# Designing a minibinder against a fungal phosphotransferase-family protein

The surface this binder covers is made mostly of loops. It belongs to a phosphotransferase-family protein from Dikarya, and the sequence shown may be just one domain. One loop presents a proline, a leucine and a phenylalanine in a row, with an aspartate and a serine-rich loop nearby.

Target sequence: MQYSVPTTTHTSSLPTTSLTSSIMTRTVYLLIYSSPLFPAHWALWIPSLHDPTIGKRLHVEGDASNGFEIAFIRNYVLDVTSRPHQSLPLAEVADHHVLDVNGDGSPSSDSIAHDDLERVLLSVPAPGASLVSSSSQGPRKRVQIQNCQTWLSDAVAALVEHGIMNQSALQIIDNAPKN

Starting minibinder, 94 residues: GPGEKLEELKRVVETEYPQIAAEKPGEILDLTDDLIELANMLYNIMKDEPDALEELLEIIIELVRQGKTTAKDLKEAMQKVKDKHGVEVDIPLN

Predicted structure:
Amino acid sequence: MQYSVPTTTHTSSLPTTSLTSSIMTRTVYLLIYSSPLFPAHWALWIPSLHDPTIGKRLHVEGDASNGFEIAFIRNYVLDVTSRPHQSLPLAEVADHHVLDVNGDGSPSSDSIAHDDLERVLLSVPAPGASLVSSSSQGPRKRVQIQNCQTWLSDAVAALVEHGIMNQSALQIIDNAPKN
Amino acid sequence: GPGEKLEELKRVVETEYPQIAAEKPGEILDLTDDLIELANMLYNIMKDEPDALEELLEIIIELVRQGKTTAKDLKEAMQKVKDKHGVEVDIPLN
């Protein structure tokens, strides 16, 4: 008969070896702000590692008549009380592609890449003015109206092409609420 | 002129419309920010057609005062001005 050493009641040791240096991922969300008049506004939302109510919101700002600019909102507090919104999981991204930009902790906006994901986003041109004046030069082929959703779709496609997001993100974008 | 009409629309949306929306909760959504945005976009794309712009803004003021601020209502207003003045105005509304 085999005996076991009596179980000691000593405090638990710190079993850090059960978690090897496995690749940590970040969840990137599609943040959708609905509007009854306009198509929904889309942005990428990446909660920070230590406080999921704060994170970065990556999108374009503007409108079809004035054109858009890429904007990286830092230390964004997800605003649940001012605008109807939802967030959909879009992709798991390896942690080394994503850096939380905390600065002094206050909200800010910039268009300077701090990680690989943001560098890819900056490579996707923000849409220019695509809603033109009725008095524009001569007859025109109607150009496709471009907006934050078209940029976001192109941005996700670029992230997939660079291997930062899995191809499944394209289907999520395809099926996401546009209104 | 159209600048004065734009300011009148903004004033109506900011000062009269919230009360209209509050009197019929669930029927009229408070679209103050969206209506201001629409007004600014219209002003920008139609500035070279001042008569058409002024008329469209006046129609929208009346719609706002009536609580008729659905995308359909606003599309119809734009279509009326397009038909009357021969202008091209297509803001993508829901």
């Amino acid at each position: 008969m085999q005996y076991s050493v009596p179980t000691t009641t000593h405090t638990s040791s710190l079993p850090t070896t059960s978690l090897t240096s496995s690749i940590m991922t970040r969840t990137v969300y599609l943040l959708i702000y609905s509007s009854p008049l306009f198509p929904a506004h889309w942005a990428l939302w990446i909660p920070s590692l230590h406080d999921p109510t704060i994170g970065k919101r990556l999108h374009v700002e503007g409108d079809a008549s004035n054109g858009f600019e890429i904007a990286f909102i830092r230390n964004y507090v997800l605003d649940v009380t001012s605008r109807p919104h939802q967030s959909l999981p879009l992709a798991e991204v390896a942690d080394h592609h994503v850096l939380d930009v905390n600065g002094d902790g206050s909200p800010s906006s910039d268009s300077i890449a701090h990680d690989d994901l943001e560098r890819v986003l900056l490579s996707v041109p923000a849409p220019g003015a695509s809603l033109v004046s009725s008095s524009s030069q001569g007859p025109r082929k109607r150009v496709q109206i471009q907006n934050c959703q078209t940029w976001l779709s192109d941005a996700v496609a670029a992230l997939v092409e660079h291997g930062i997001m899995n191809q499944s993100a394209l289907q999520i974008i395809d099926n996401a609420p546009k209104n | 002129g159209p600048g004065e009409k734009l300011e009148e629309l903004k004033r109506v949306v900011e000062t009269e419309y919230p009360q209209i929306a509050a009197e019929k909760p669930g029927e009229i959504l408070d679209l103050t920010d969206d209506l201001i945005e629409l007004a600014n976009m219209l002003y920008n794309i139609m500035k070279d057609e001042p008569d058409a712009l002024e008329e469209l803004l006046e129609i929208i003021i009346e719609l706002v005062r009536q609580g008729k601020t659905t995308a359909k209502d606003l599309k119809e207003a734009m279509q009326k001005v397009k038909d009357k003045h021969g202008v091209e105005v297509d803001i993508p509304l829901n």

All structures and effects on binding described here come from computational prediction, not from experiments.

At the start, the binder's helix 2 lies across target P36, L37 and F38 and continues past D63 and S65 toward L131. Helix 4 touches target L37, and the binder's C-terminal tail runs from target S134 back to F38. Each variant is made from, and compared with, the best design so far. Mutations always refer to the binder.

## The rim of the interface

We begin with A71G, in helix 4, where the alanine only grazes target P36 and L37. The mutation is predicted to be harmless, but it offers no advantage and is not kept. Glycine retains a faint contact with target L37, while binder L35 stops packing against that residue. The alanine's methyl group apparently contributes little.

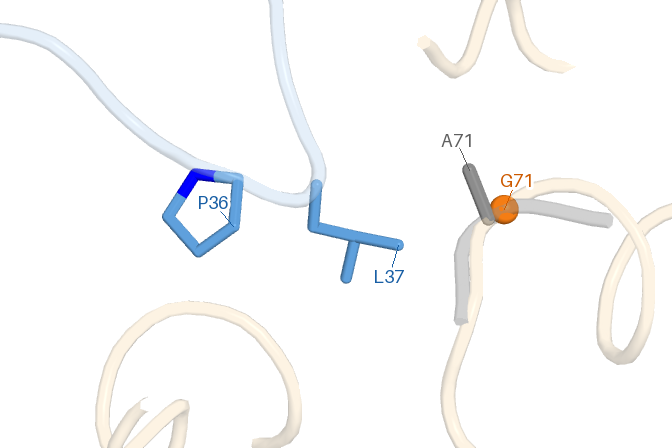
A71G beside target P36 and L37, with the old side chain in gray, the new one in orange and target residues in blue. These views use one predicted model apiece and draw its polar contacts as dashes; some don't hold up in repeat predictions, and the text doesn't count them.

D48Q changes a loop aspartate that brushes target S135. The modelled interface holds steady, so the starting design remains our reference. Glutamine does rest against target S135, but contact with a small, polar loop residue may be worth little.

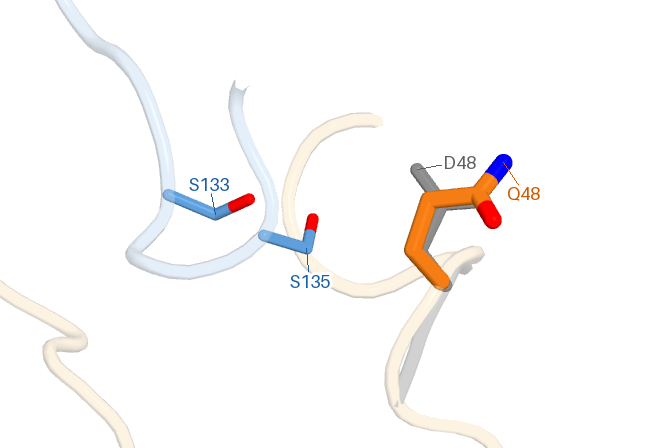
D48Q with target S133 and S135.

## Helix 2 and the flanking loops

Two helix 2 mutations come together in the next variant, L31M and E37K. The leucine lies against target P36 and L37; the glutamate lies against target F38, close to the negative charge of target D63. The modelled interface improves greatly, and both mutations are carried forward.

The new side chains keep the same packing partners, although binder L35 loses its packing against target L37. Lysine removes the pairing of like charges, a plausible source of the gain, and flexible methionine may also fit the loop better. Because they change together, neither can take the credit alone.

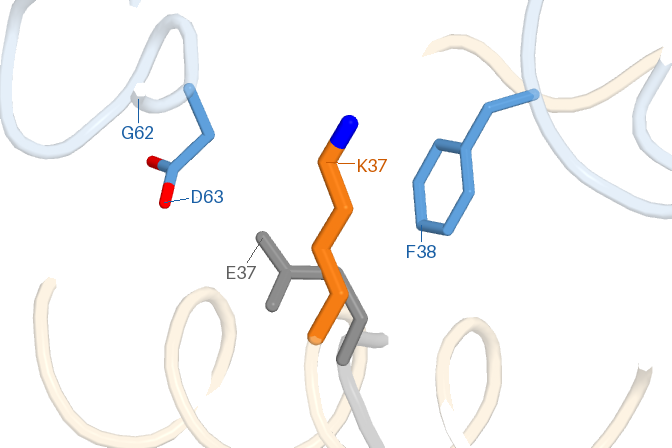
E37K with target F38, G62 and D63.

Now consider D48E with E88R. Binder D48 lightly touches target S133 and S135, and binder E88 rests on target S134. The pair is predicted to be harmless, without benefit, and is dropped. Binder E48 has no stable contact, while R88 makes a backbone-to-backbone hydrogen bond with target S134 and leans on target R140. These peripheral changes may be minor, or may cancel out.

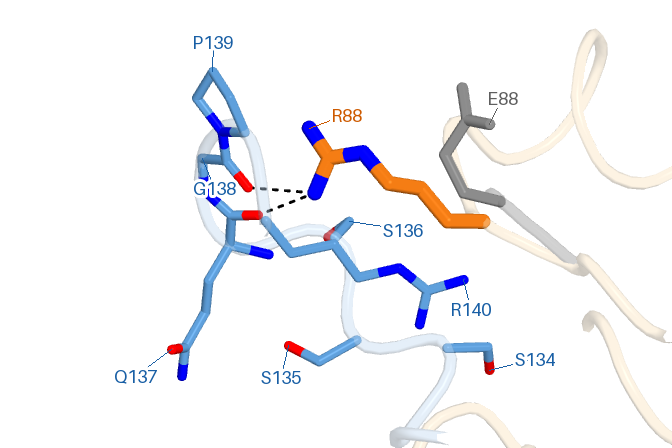
E88R alongside the target segment from S134 to R140.

## Around target L37 and F38

A71F puts an aromatic ring in place of the alanine that skims target P36 and L37. This is predicted to be very harmful, and alanine stays. The binder can no longer be placed reliably on the target, so there are no new contacts to interpret. Probably the ring is too large for the space.

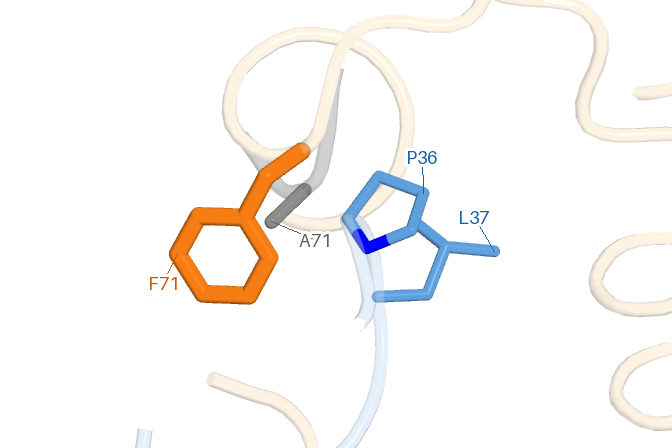
A71F near target P36 and L37.

In L35P, the residue replaced is a helix 2 leucine that now has only slight contact with target L37. The modelled interface deteriorates severely, and the variant is discarded. No dependable bound arrangement emerges. Proline lacks the backbone NH needed for helical hydrogen bonding, so it likely distorts the helix that carries much of the interface.

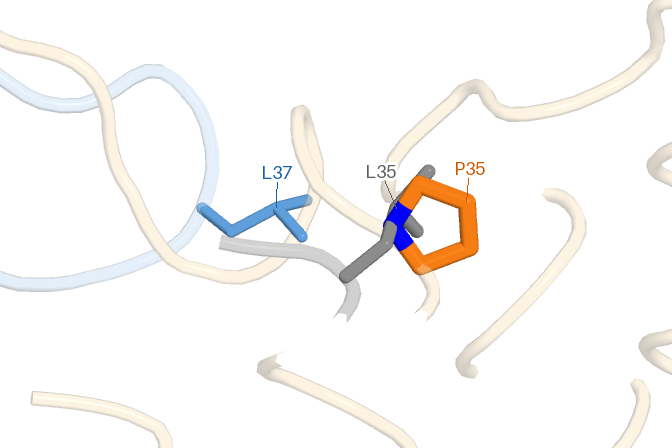
L35P near target L37, with the variant overlaid on the earlier design's pose.

K37F and P92D alter the lysine lying against target F38 and a tail proline that grazes target F38, P39 and L131. Together they are predicted to be harmful, and neither is kept.

Binder F37 contacts target F38 and D63, binder D92 meets target P39, and binder D90 gains a salt bridge to target R142. Meanwhile, binder M41 leaves target F38, D63 and S65 for L131. The new ring may displace the methionine, though losing proline could also loosen the tail.

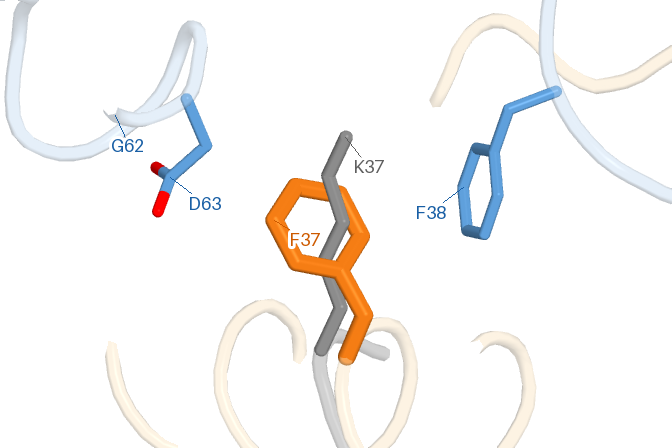
K37F with target F38, G62 and D63.

L38K exchanges a helix 2 leucine that sits against target F38 for lysine. The mutation is predicted to be strongly harmful, so leucine remains. The binder's position becomes uncertain. A likely reason is that a charge pressed into a hydrophobic contact must shed water without gaining an adequate partner.

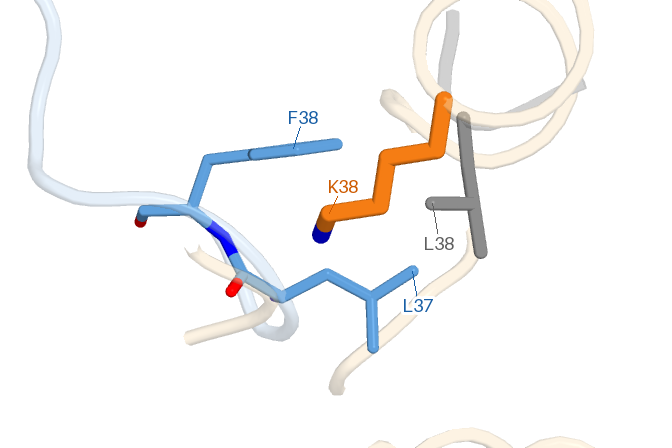
L38K with target L37 and F38, the variant superimposed on the earlier design's pose.

The next variant combines M41E and E88T. The methionine spans target F38, D63 and S65, and the glutamate touches target S134. Here the modelled interface deteriorates, and both mutations are set aside.

Binder E41 keeps only the contact with target D63, bringing two negative charges together. Binder T88 hydrogen-bonds to target R140, and binder N44, I91 and N94 gain contacts. Repulsion and lost packing against target F38 plausibly outweigh these additions, although the two mutations are not tested separately.

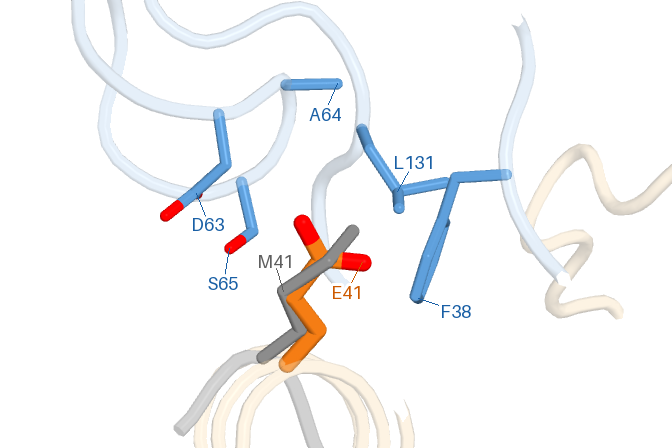
M41E among target F38, D63, A64, S65 and L131.

I91R replaces a tail isoleucine in light contact with target F38 and L131. The modelled interface deteriorates sharply, and isoleucine is retained. With no trustworthy complex to inspect, we can only infer that a long, charged side chain fits poorly between these hydrophobic residues. Notice that a light contact does not mean a position is free to vary.

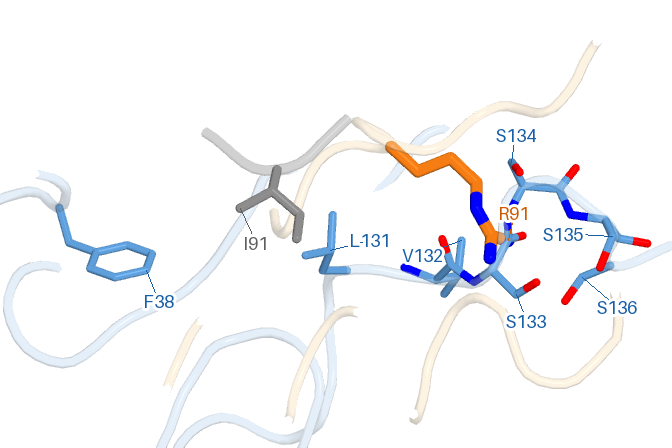
I91R with target F38 and L131 through S136, the variant laid over the earlier design's pose.

A71M returns to the alanine at the edge of target P36 and L37. It is predicted to be harmful and is not adopted, even though methionine packs against target L37. The series suggests a size limit here: glycine is tolerated, flexible methionine is costly, and rigid phenylalanine is much more so.

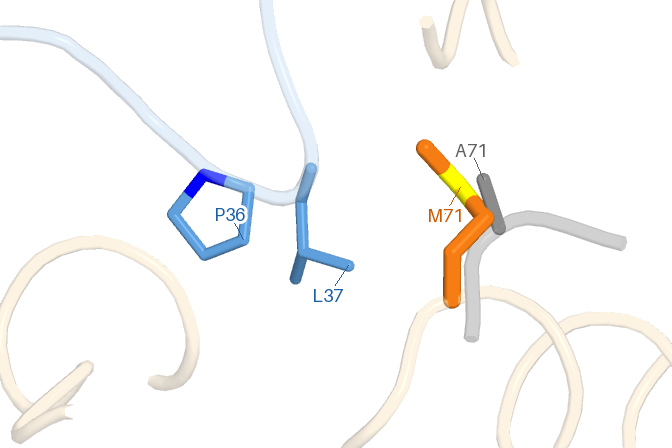
A71M beside target P36 and L37.

## Along helix 2 and the neighbouring loops

D30E is paired with V87M. Binder D30, in helix 2, has no lasting target contact, and binder V87 just reaches target S134. The pair is predicted to be helpful, and this variant becomes the best design so far.

Binder E30 now rests on target P36 and P84, while M87 still only brushes target S134. Binder D34 gains a hydrogen bond to the backbone of target L37, and binder L35 packs against that leucine again. Helix 2 may be seated better, but we cannot tell which mutation is responsible.

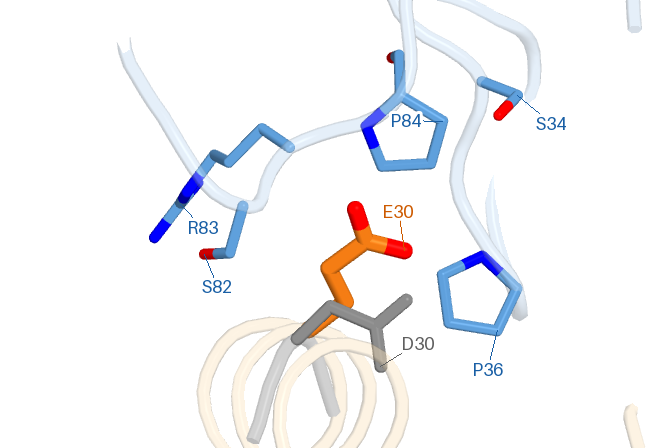
D30E with target S34, P36, S82, R83 and P84.

M41N puts a shorter, polar side chain in place of the methionine touching target F38, D63 and S65. The modelled interface deteriorates, so methionine stays. Asparagine hydrogen-bonds to target S65 but gives up the packing. Elsewhere, binder P92 gains contact with target I145, and a salt bridge between binder D33 and target R83 disappears. Both polar replacements at position 41 lose target F38, which suggests that nonpolar reach matters here.

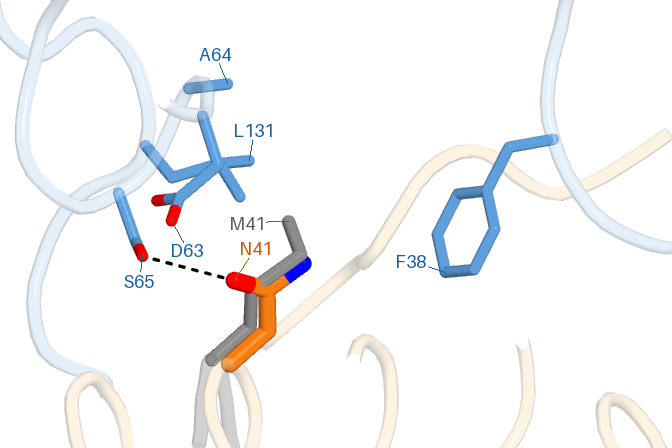
M41N among target F38, D63, A64, S65 and L131.

At the binder's C-terminus, N94F replaces an asparagine that lies against target L37 and F38 and hydrogen-bonds to the backbone of target S35, L37 and F38. This mutation is predicted to be harmful and is rejected. Phenylalanine keeps the packing and the backbone-to-backbone bond with target L37, and it reaches target N179. The bonds to target S35 and F38 are lost, however, and the extra nonpolar surface probably cannot make up for them.

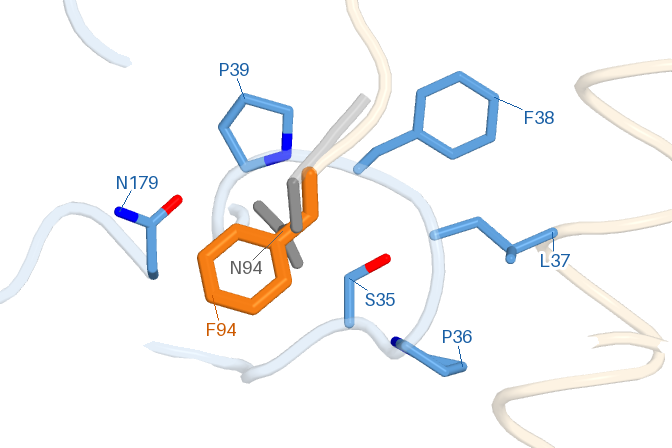
N94F with target S35 through P39 and N179.

I61K and T70D change a helix 3 isoleucine with no consistent target contact and a loop threonine that skims target L37. The modelled interface is essentially unchanged, and neither mutation is taken forward. Lysine likewise finds no target partner, and aspartate only grazes target L37. Charge is presumably tolerated because these positions take so little part in the interface.

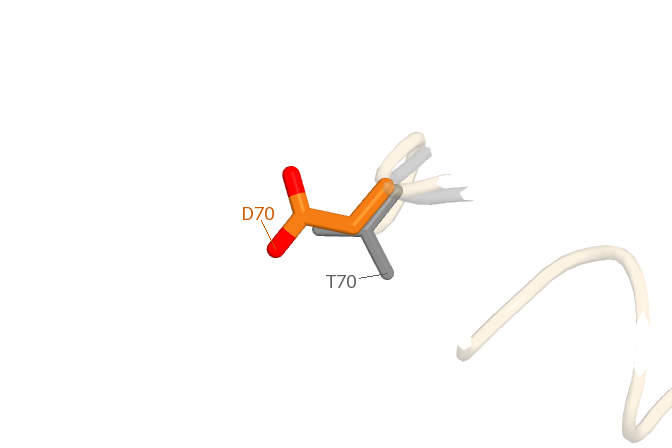
T70D, with no target residue near enough to be drawn.

E30A trims the glutamate resting on target P36 and P84. The modelled interface improves, and alanine is carried forward. It touches only target P36; binder K37 gains contact with target D63, while binder N44 loses a hydrogen bond to target N66. These contacts do not clearly explain the gain. Alanine favors helices more than glutamate does, and glutamate more than aspartate, so a steadier helix would fit both results at this position.

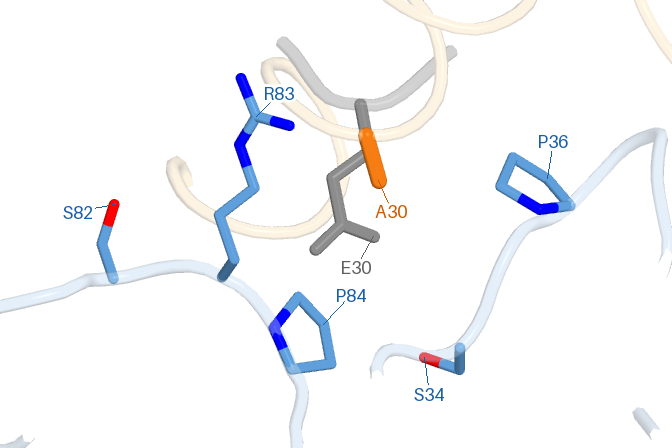
E30A with target S34, P36, S82, R83 and P84.

I45H comes with D90Q. The helix 2 isoleucine nestles against target L131 and V132, and the tail aspartate lightly touches target L131. The combination is predicted to be harmful and is not kept.

Binder H45 contacts target L131, S133 and S134, with hydrogen bonds to the backbone of V132 and from its own backbone to S134. Binder Q90 meets target R142. Farther along helix 2, contacts with target P36 and L37 are reshuffled. The new polar bonds may come at the price of hydrophobic fit and a shifted helix, though either mutation could contribute.

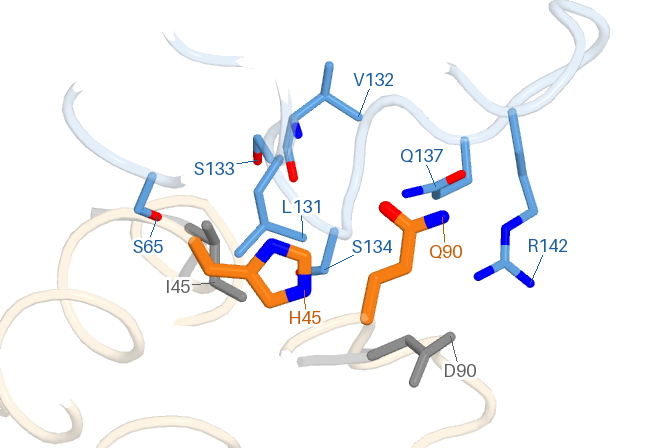
I45H and D90Q with target S65, L131 through S134, Q137 and R142.

## The interface as a whole

The best design overall is the E30A variant, which differs from the start by D30A, L31M, E37K and V87M. Its modelled interface is greatly improved over the starting one and is predicted with confidence.

Final sequence: GPGEKLEELKRVVETEYPQIAAEKPGEILAMTDDLIKLANMLYNIMKDEPDALEELLEIIIELVRQGKTTAKDLKEAMQKVKDKHGMEVDIPLN

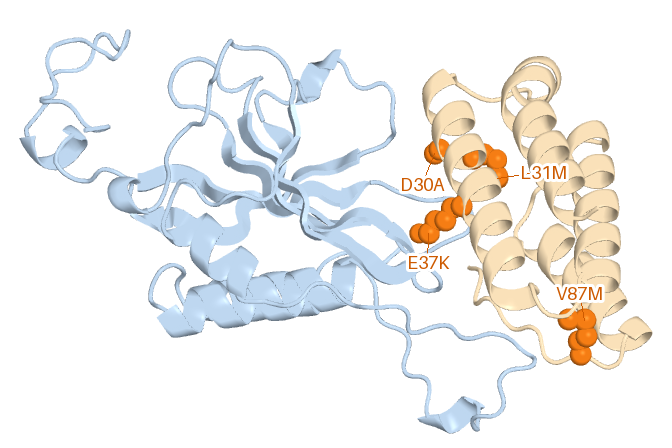
The final complex, with the target in pale blue, the binder in pale orange and side chains that differ from the start as orange spheres.

The predictions favor a binder that covers target P36, L37 and F38 with nonpolar side chains, here A30, M31, L35, L38, M41, L74 and L93. Binder I45 and I91 extend this cover to target L131. Polar groups belong where they have partners: binder D34 and N94 hydrogen-bond to the loop beginning at target S35, binder N44 to the backbone of target S65, and binder D33 pairs with target R83.

On the binder, the predictions also favor alanine at position 30, a small residue at 71, and lysine at 37 together with methionine at 31. They argue against acidic side chains near target D63, positive charge at binder positions 38 and 91, proline within helix 2, and trading away the packing of binder M41 or the hydrogen bonds of binder N94.